Mutating a nanobody against a Colwellia DUF2384 protein

The target is a DUF2384 domain-containing protein from Colwellia, possibly just one domain of it.

Target sequence: MKNDTERLAAITKAAQAFFVNDNKAAKRWLNHPVRGLDNKRPIDMINTDENASIVLNLIGCLDHGMFV

Starting nanobody, numbered sequentially along the chain: QVQLQESGGGLVQPGGSLRLSCAASGFTDDILAMGWFRQAPGKEREFVAASLWSGGRTNYADSVKGRFTISTDNAKNTVYLQMNSLNSGDTAVYYCAAATLGGTSIRLPSEYDYWGQGTQVTVSS

All structures and outcomes here come from computer predictions, with no laboratory measurement behind them.

1. What is the predicted net effect on binding when the starting design acquires p.Arg57Glu? A large loss. In the binder's CDR2, Arg57 forms a salt bridge with target Asp63, hydrogen-bonds to the backbone of target Phe18, and lies against Phe18, Val20 and Phe67. Glutamate would bring a negative charge toward Asp63 and has no comparable donor for the backbone bond. The variant cannot be placed reliably on the target, so these reasons are inferred from the original contacts.

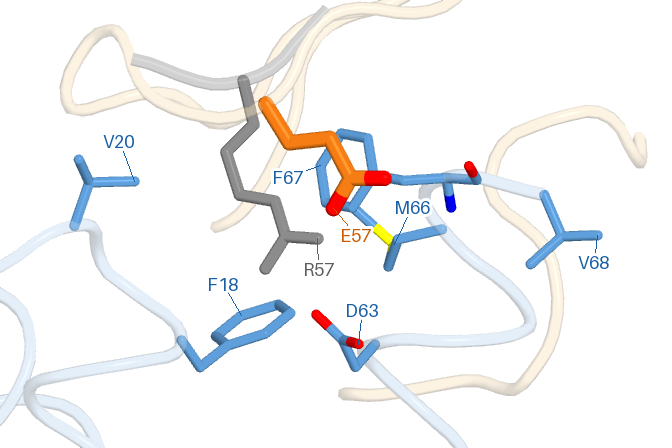
The p.Arg57Glu variant is laid onto the earlier pose near target Phe18, Val20 and Asp63, with the old side chain gray, the new one orange and target residues blue. Here and below, any dashes link polar atoms that lie close in one sampled model; some don't hold up in repeat predictions, and the text doesn't count them.

2. True or false: relative to the working design, still the starting sequence, p.Arg57Asn is predicted to favor binding. False; it is expected to disfavor binding strongly, and no dependable binding arrangement emerges. Asparagine can donate hydrogen bonds, but it is short and neutral. Avoiding repulsion with target Asp63 is evidently not enough, which suggests that arginine's reach or positive charge matters.

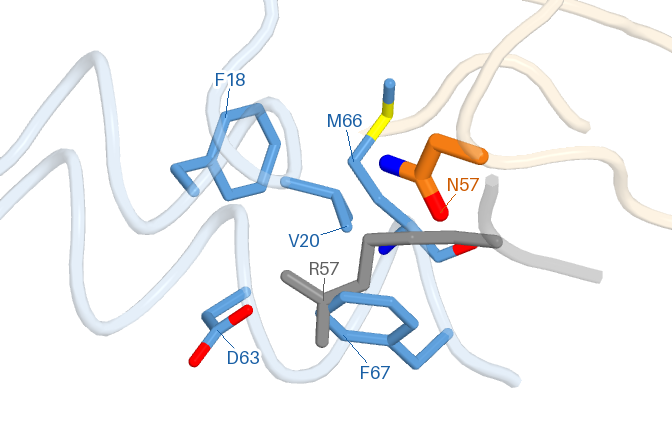
The p.Arg57Asn mutation is shown with target Phe18, Val20, Asp63 and Phe67.

3. After p.Thr104Phe, how well is this binder expected to bind? Probably about as well as before. Binder Thr104, in CDR3, only grazes target Leu58, Cys61, Leu62, Gly65 and Met66. Phenylalanine settles against target Gly36, Leu58 and Cys61. There seems to be room for a ring here, but the extra contact brings no clear benefit, and the working design keeps threonine.

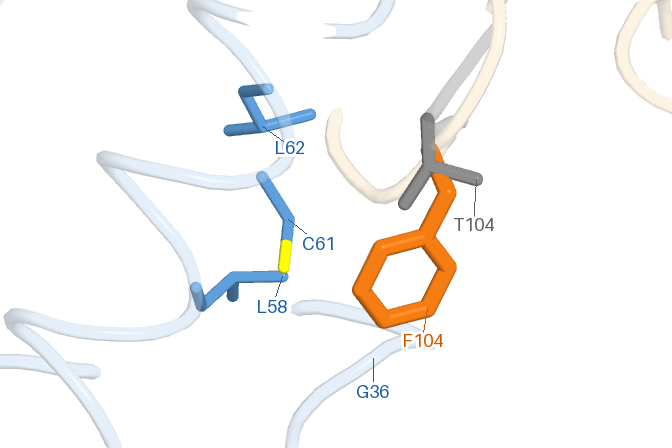
The p.Thr104Phe mutation is shown with target Gly36, Leu58, Cys61 and Leu62.

4. What does p.Arg57Val do to predicted binding overall? It causes a large loss, leaving the binder's position on the target uncertain. Valine is hydrophobic, like the target's Phe18, Val20 and Phe67, but it is probably too short to replace arginine's long stem against them. Its side chain can supply neither the bond to the Phe18 backbone nor the salt bridge to Asp63.

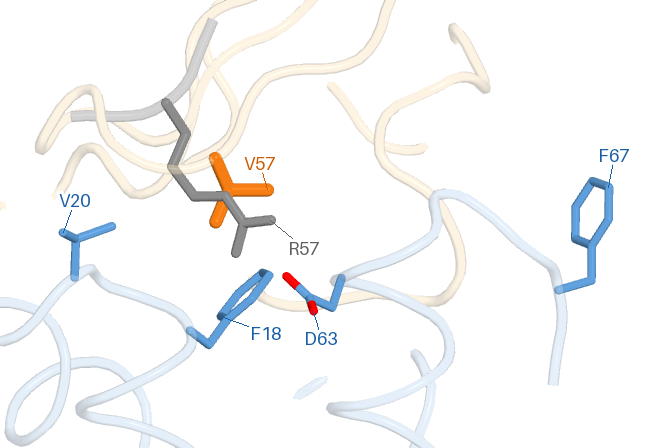
The p.Arg57Val mutation is shown with target Phe18, Val20, Asp63 and Phe67.

5. True or false: p.Ala33Leu would improve on the working design's predicted binding. True. Binder Ala33, in CDR1, scarcely reaches target Met66, whereas the longer leucine rests against it, plausibly filling a hydrophobic gap. Elsewhere, binder Leu32 gains contact with target Ala25 and Trp29, and binder Ser54 forms a hydrogen bond to target Asp22, while the salt bridge from binder Asp113 to target Arg35 disappears. The benefit may therefore come partly from a wider resettling of the loops. Leu33 joins the working design.

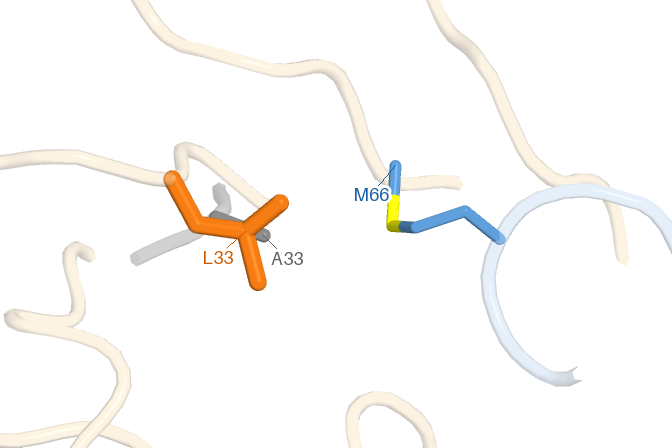
The p.Ala33Leu mutation is shown with target Met66.

6. With p.Leu101Ile, how well should the binder hold its target? Probably far less well than before. In the working design, Leu101 of CDR3 touches target Phe19 and makes a backbone hydrogen bond with target Trp29. Isoleucine is equally large and similarly hydrophobic, but it branches next to the backbone, which may disturb the fit of the loop. The prediction yields no trustworthy complex in which to check that idea.

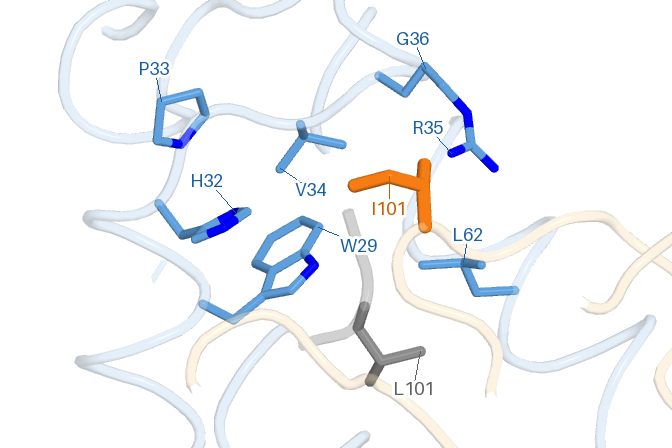
The p.Leu101Ile mutation is shown with target Trp29, His32, Val34, Arg35 and Leu62.

7. What net change in binding is predicted for p.Leu101His? A loss. Histidine gives up leucine's contacts with target Phe19 and Trp29, lying instead against target Val34 and Arg35 and hydrogen-bonding to the Arg35 backbone. Binder Asp113 regains its salt bridge to Arg35, but binder Gly102 loses its backbone bond to that residue. Binder Leu32 also leaves target Ala25, and binder Ser54 releases target Asp22. The new contacts apparently cannot make up for leucine's fit.

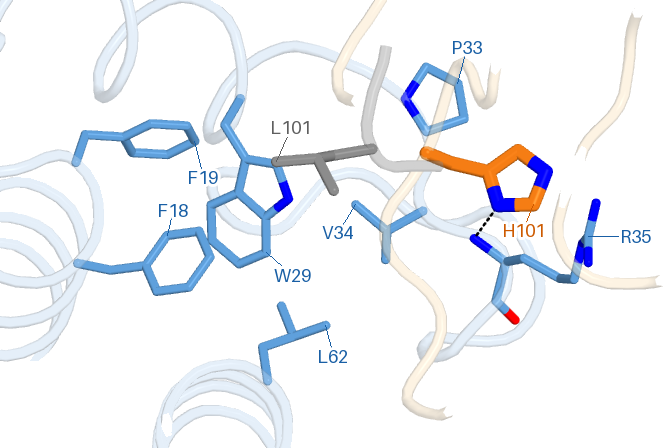
The p.Leu101His mutation is shown with target Phe19, Trp29, Val34 and Arg35.

8. True or false: compared with the working design, p.Ile106Phe is expected to help binding. False; it is predicted to weaken it. Binder Ile106, in CDR3, sits against target Gly65 and Met66, while phenylalanine contacts target Phe18, Leu62 and Met66. The Asp113 salt bridge to target Arg35 returns, but binder Leu32 loses target Ala25 and Trp29, and binder Leu101 loses target Phe19. The bulkier ring may win its own contacts at the cost of displacing these leucines.

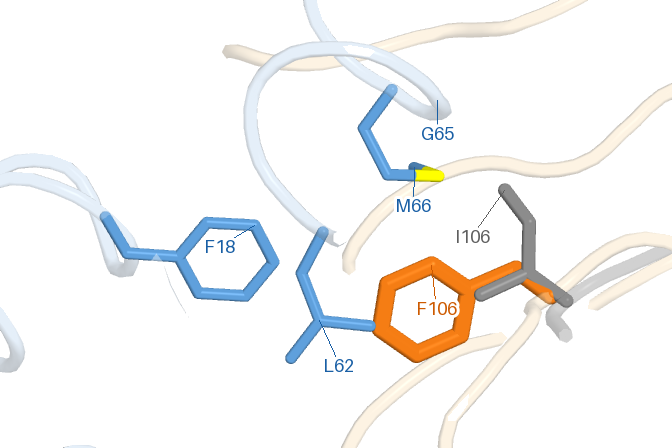
The p.Ile106Phe mutation is shown with target Phe18, Leu62, Gly65 and Met66.

9. After p.Arg57Thr, how well is the nanobody predicted to bind? Probably much less well, and its placement on the target becomes unreliable. In the current working design, Arg57 lies along target Phe18, Val20 and Met66 and keeps its bonds to the Phe18 backbone and Asp63. Threonine offers both a methyl and a hydroxyl group, but it is uncharged and presumably too short to span this site.

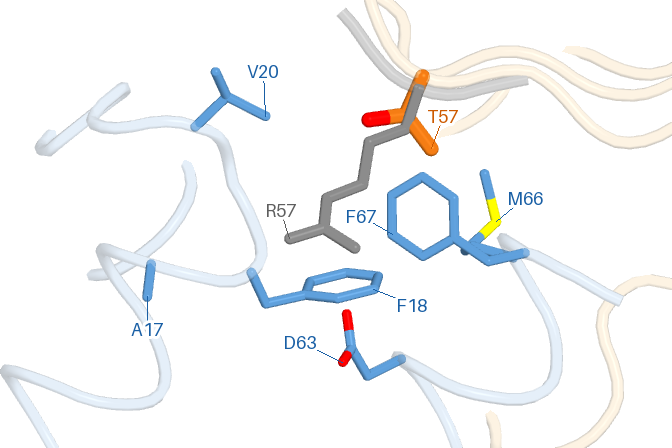
The p.Arg57Thr variant is laid onto the earlier pose near target Phe18, Val20, Asp63 and Met66.

10. What is the computed net effect on binding of p.Leu32Ile? A loss. Binder Leu32, in CDR1, nestles against target Phe19, Ala25 and Trp29. Isoleucine keeps the aromatic partners but misses Ala25. Binder Leu101 also loses target Phe19, although binder Leu52 gains target Phe67. Moving the branch point seems enough to loosen the cluster around Phe19, even with hydrophobic character preserved.

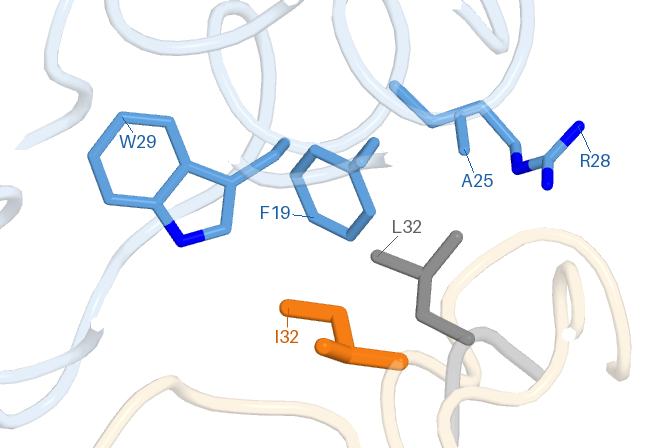
The p.Leu32Ile mutation is shown with target Phe19, Ala25, Arg28 and Trp29.

11. True or false: p.Arg57Tyr would favor binding in the prediction. False; it would disfavor it heavily, and no credible bound arrangement is found. Tyrosine has considerable reach, a hydrophobic surface and a hydrogen-bond donor, yet it is rigid and cannot form a salt bridge with target Asp63. Together with the earlier replacements, this suggests that the site needs arginine's combination of length, flexibility and charge.

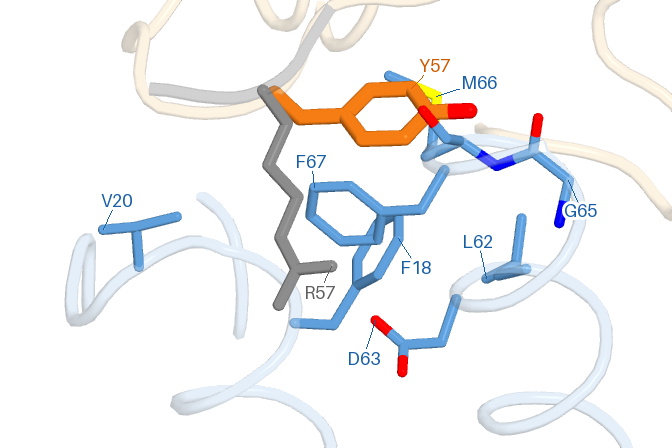
The p.Arg57Tyr variant is laid onto the earlier pose near target Phe18, Val20, Asp63 and Met66.

12. Once p.Leu101Tyr is introduced, how well is the binder expected to bind? Probably less well than before. Tyrosine rests on target Val34, abandoning leucine's contact with target Phe19 and its backbone bond with Trp29. As with histidine, the binder's Leu32, Ser54 and Gly102 lose their links to target Ala25, Asp22 and Arg35 respectively, while binder Asp113 pairs with Arg35 again. The ring appears to fit poorly in the space leucine occupies.

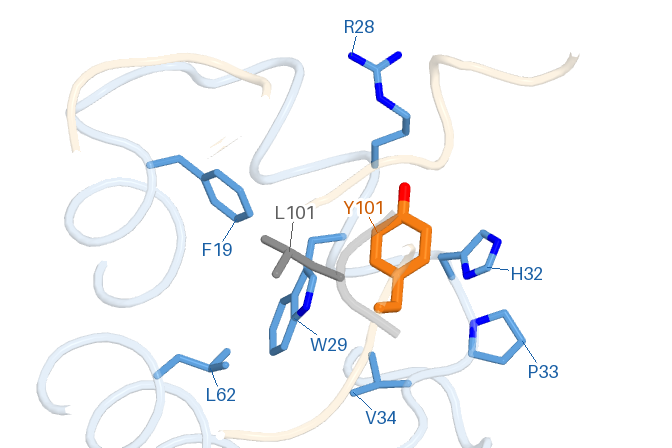
The p.Leu101Tyr mutation is shown with target Phe19, Trp29, His32 and Val34.

13. What is the net effect on predicted binding when the working design takes p.Asp29Ala? Essentially none. Binder Asp29, in CDR1, makes a backbone hydrogen bond with target Arg28, while alanine only brushes that residue. The salt bridge between binder Asp113 and target Arg35 reappears. Either these changes offset each other or the aspartate contributes little, and the mutation is not kept.

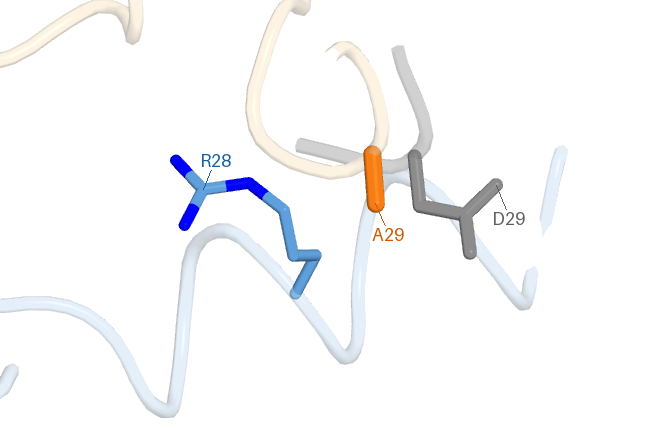
The p.Asp29Ala mutation is shown with target Arg28.

14. True or false: relative to the working design, p.Asn59Thr is predicted to strengthen binding. True. Binder Asn59, in CDR2, hydrogen-bonds to the backbones of target Gly65 and Met66 and touches Met66. Threonine keeps the bond and the contact with Met66 but drops the bond to Gly65, and binder Thr104 loses touch with target Leu58. These contacts do not explain the gain, though a compact, partly hydrophobic side chain may suit a place beside methionine. The working design now carries p.Ala33Leu/p.Asn59Thr.

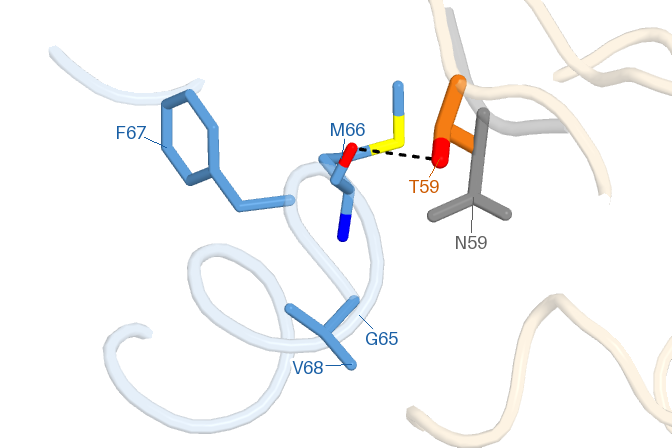
The p.Asn59Thr mutation is shown with target Gly65, Met66, Phe67 and Val68.

15. After p.Gly102Arg, how well does the prediction have this binder binding? Probably better than before. Binder Gly102, in CDR3, shares a backbone-to-backbone hydrogen bond with target Arg35. Arginine retains it but puts a positive charge near Arg35, which would ordinarily be unfavorable. Binder Thr100 meanwhile gains a backbone hydrogen bond with target His32. Replacing flexible glycine may steady the loop, though the contacts show no direct benefit from the arginine side chain. Arg102 is carried forward.

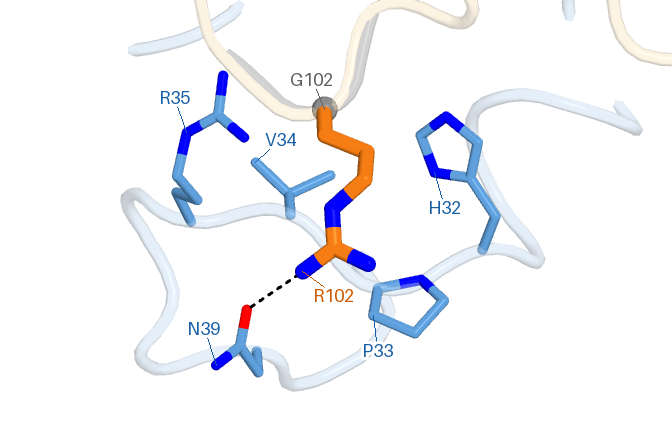
The p.Gly102Arg mutation is shown with target His32, Val34, Arg35 and Asn39.

16. What net effect on binding is expected from p.Leu101Phe? A large loss. Binder Leu101 now touches target Phe19 and has backbone hydrogen bonds with target Trp29 and His32. Phenylalanine contacts Phe19 and Trp29 but loses those bonds. The binder's Thr100 also loses its bond to target His32, Leu32 separates from target Arg28, and Thr104 from target Cys61. Since isoleucine, histidine and tyrosine fall short too, leucine's particular shape probably lets the surrounding backbone sit close to the target.

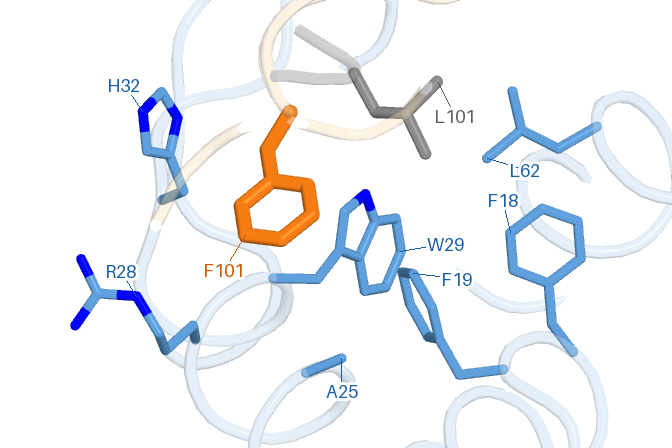
The p.Leu101Phe mutation is shown with target Phe19, Arg28, Trp29 and His32.

The best design overall is p.Ala33Leu/p.Asn59Thr/p.Gly102Arg. It is predicted to bind far better than the starting nanobody, with moderate confidence in the modelled interface.

Final sequence: QVQLQESGGGLVQPGGSLRLSCAASGFTDDILLMGWFRQAPGKEREFVAASLWSGGRTTYADSVKGRFTISTDNAKNTVYLQMNSLNSGDTAVYYCAAATLRGTSIRLPSEYDYWGQGTQVTVSS

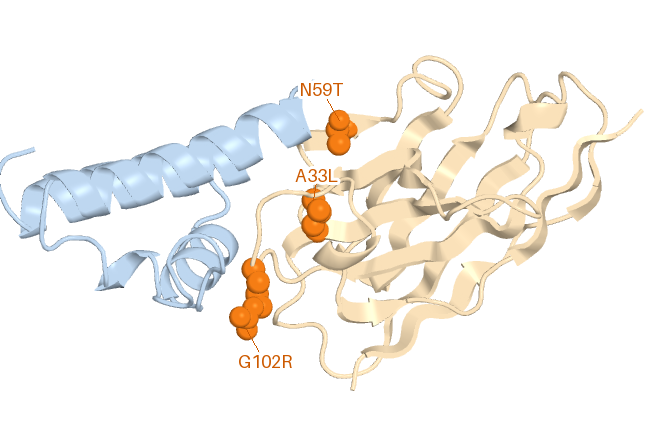
The final complex is shown with the target pale blue, the binder pale orange and the side chains that differ from the start as orange spheres.

What does this target want from a binder? The predictions favor arginine at binder position 57, reaching across target Phe18 and Val20 to Asp63. They favor leucines at 32 and 101 around target Phe19 and Trp29, with the backbone of binder residues 100 to 102 bonded along target Trp29, His32 and Arg35. Around target Met66, they prefer leucine at 33, threonine at 59 and isoleucine at 106. Arginine is preferred to glycine at 102, perhaps for its effect on the loop, while 29 tolerates alanine and 104 tolerates phenylalanine.

The predictions argue against acidic, short or aromatic replacements for Arg57, isoleucine at 32 or 101, and rings at 101 or 106. Restoring the salt bridge from binder Asp113 to target Arg35 never coincides with a predicted gain, so it seems a poor trade for the close fit of the leucines.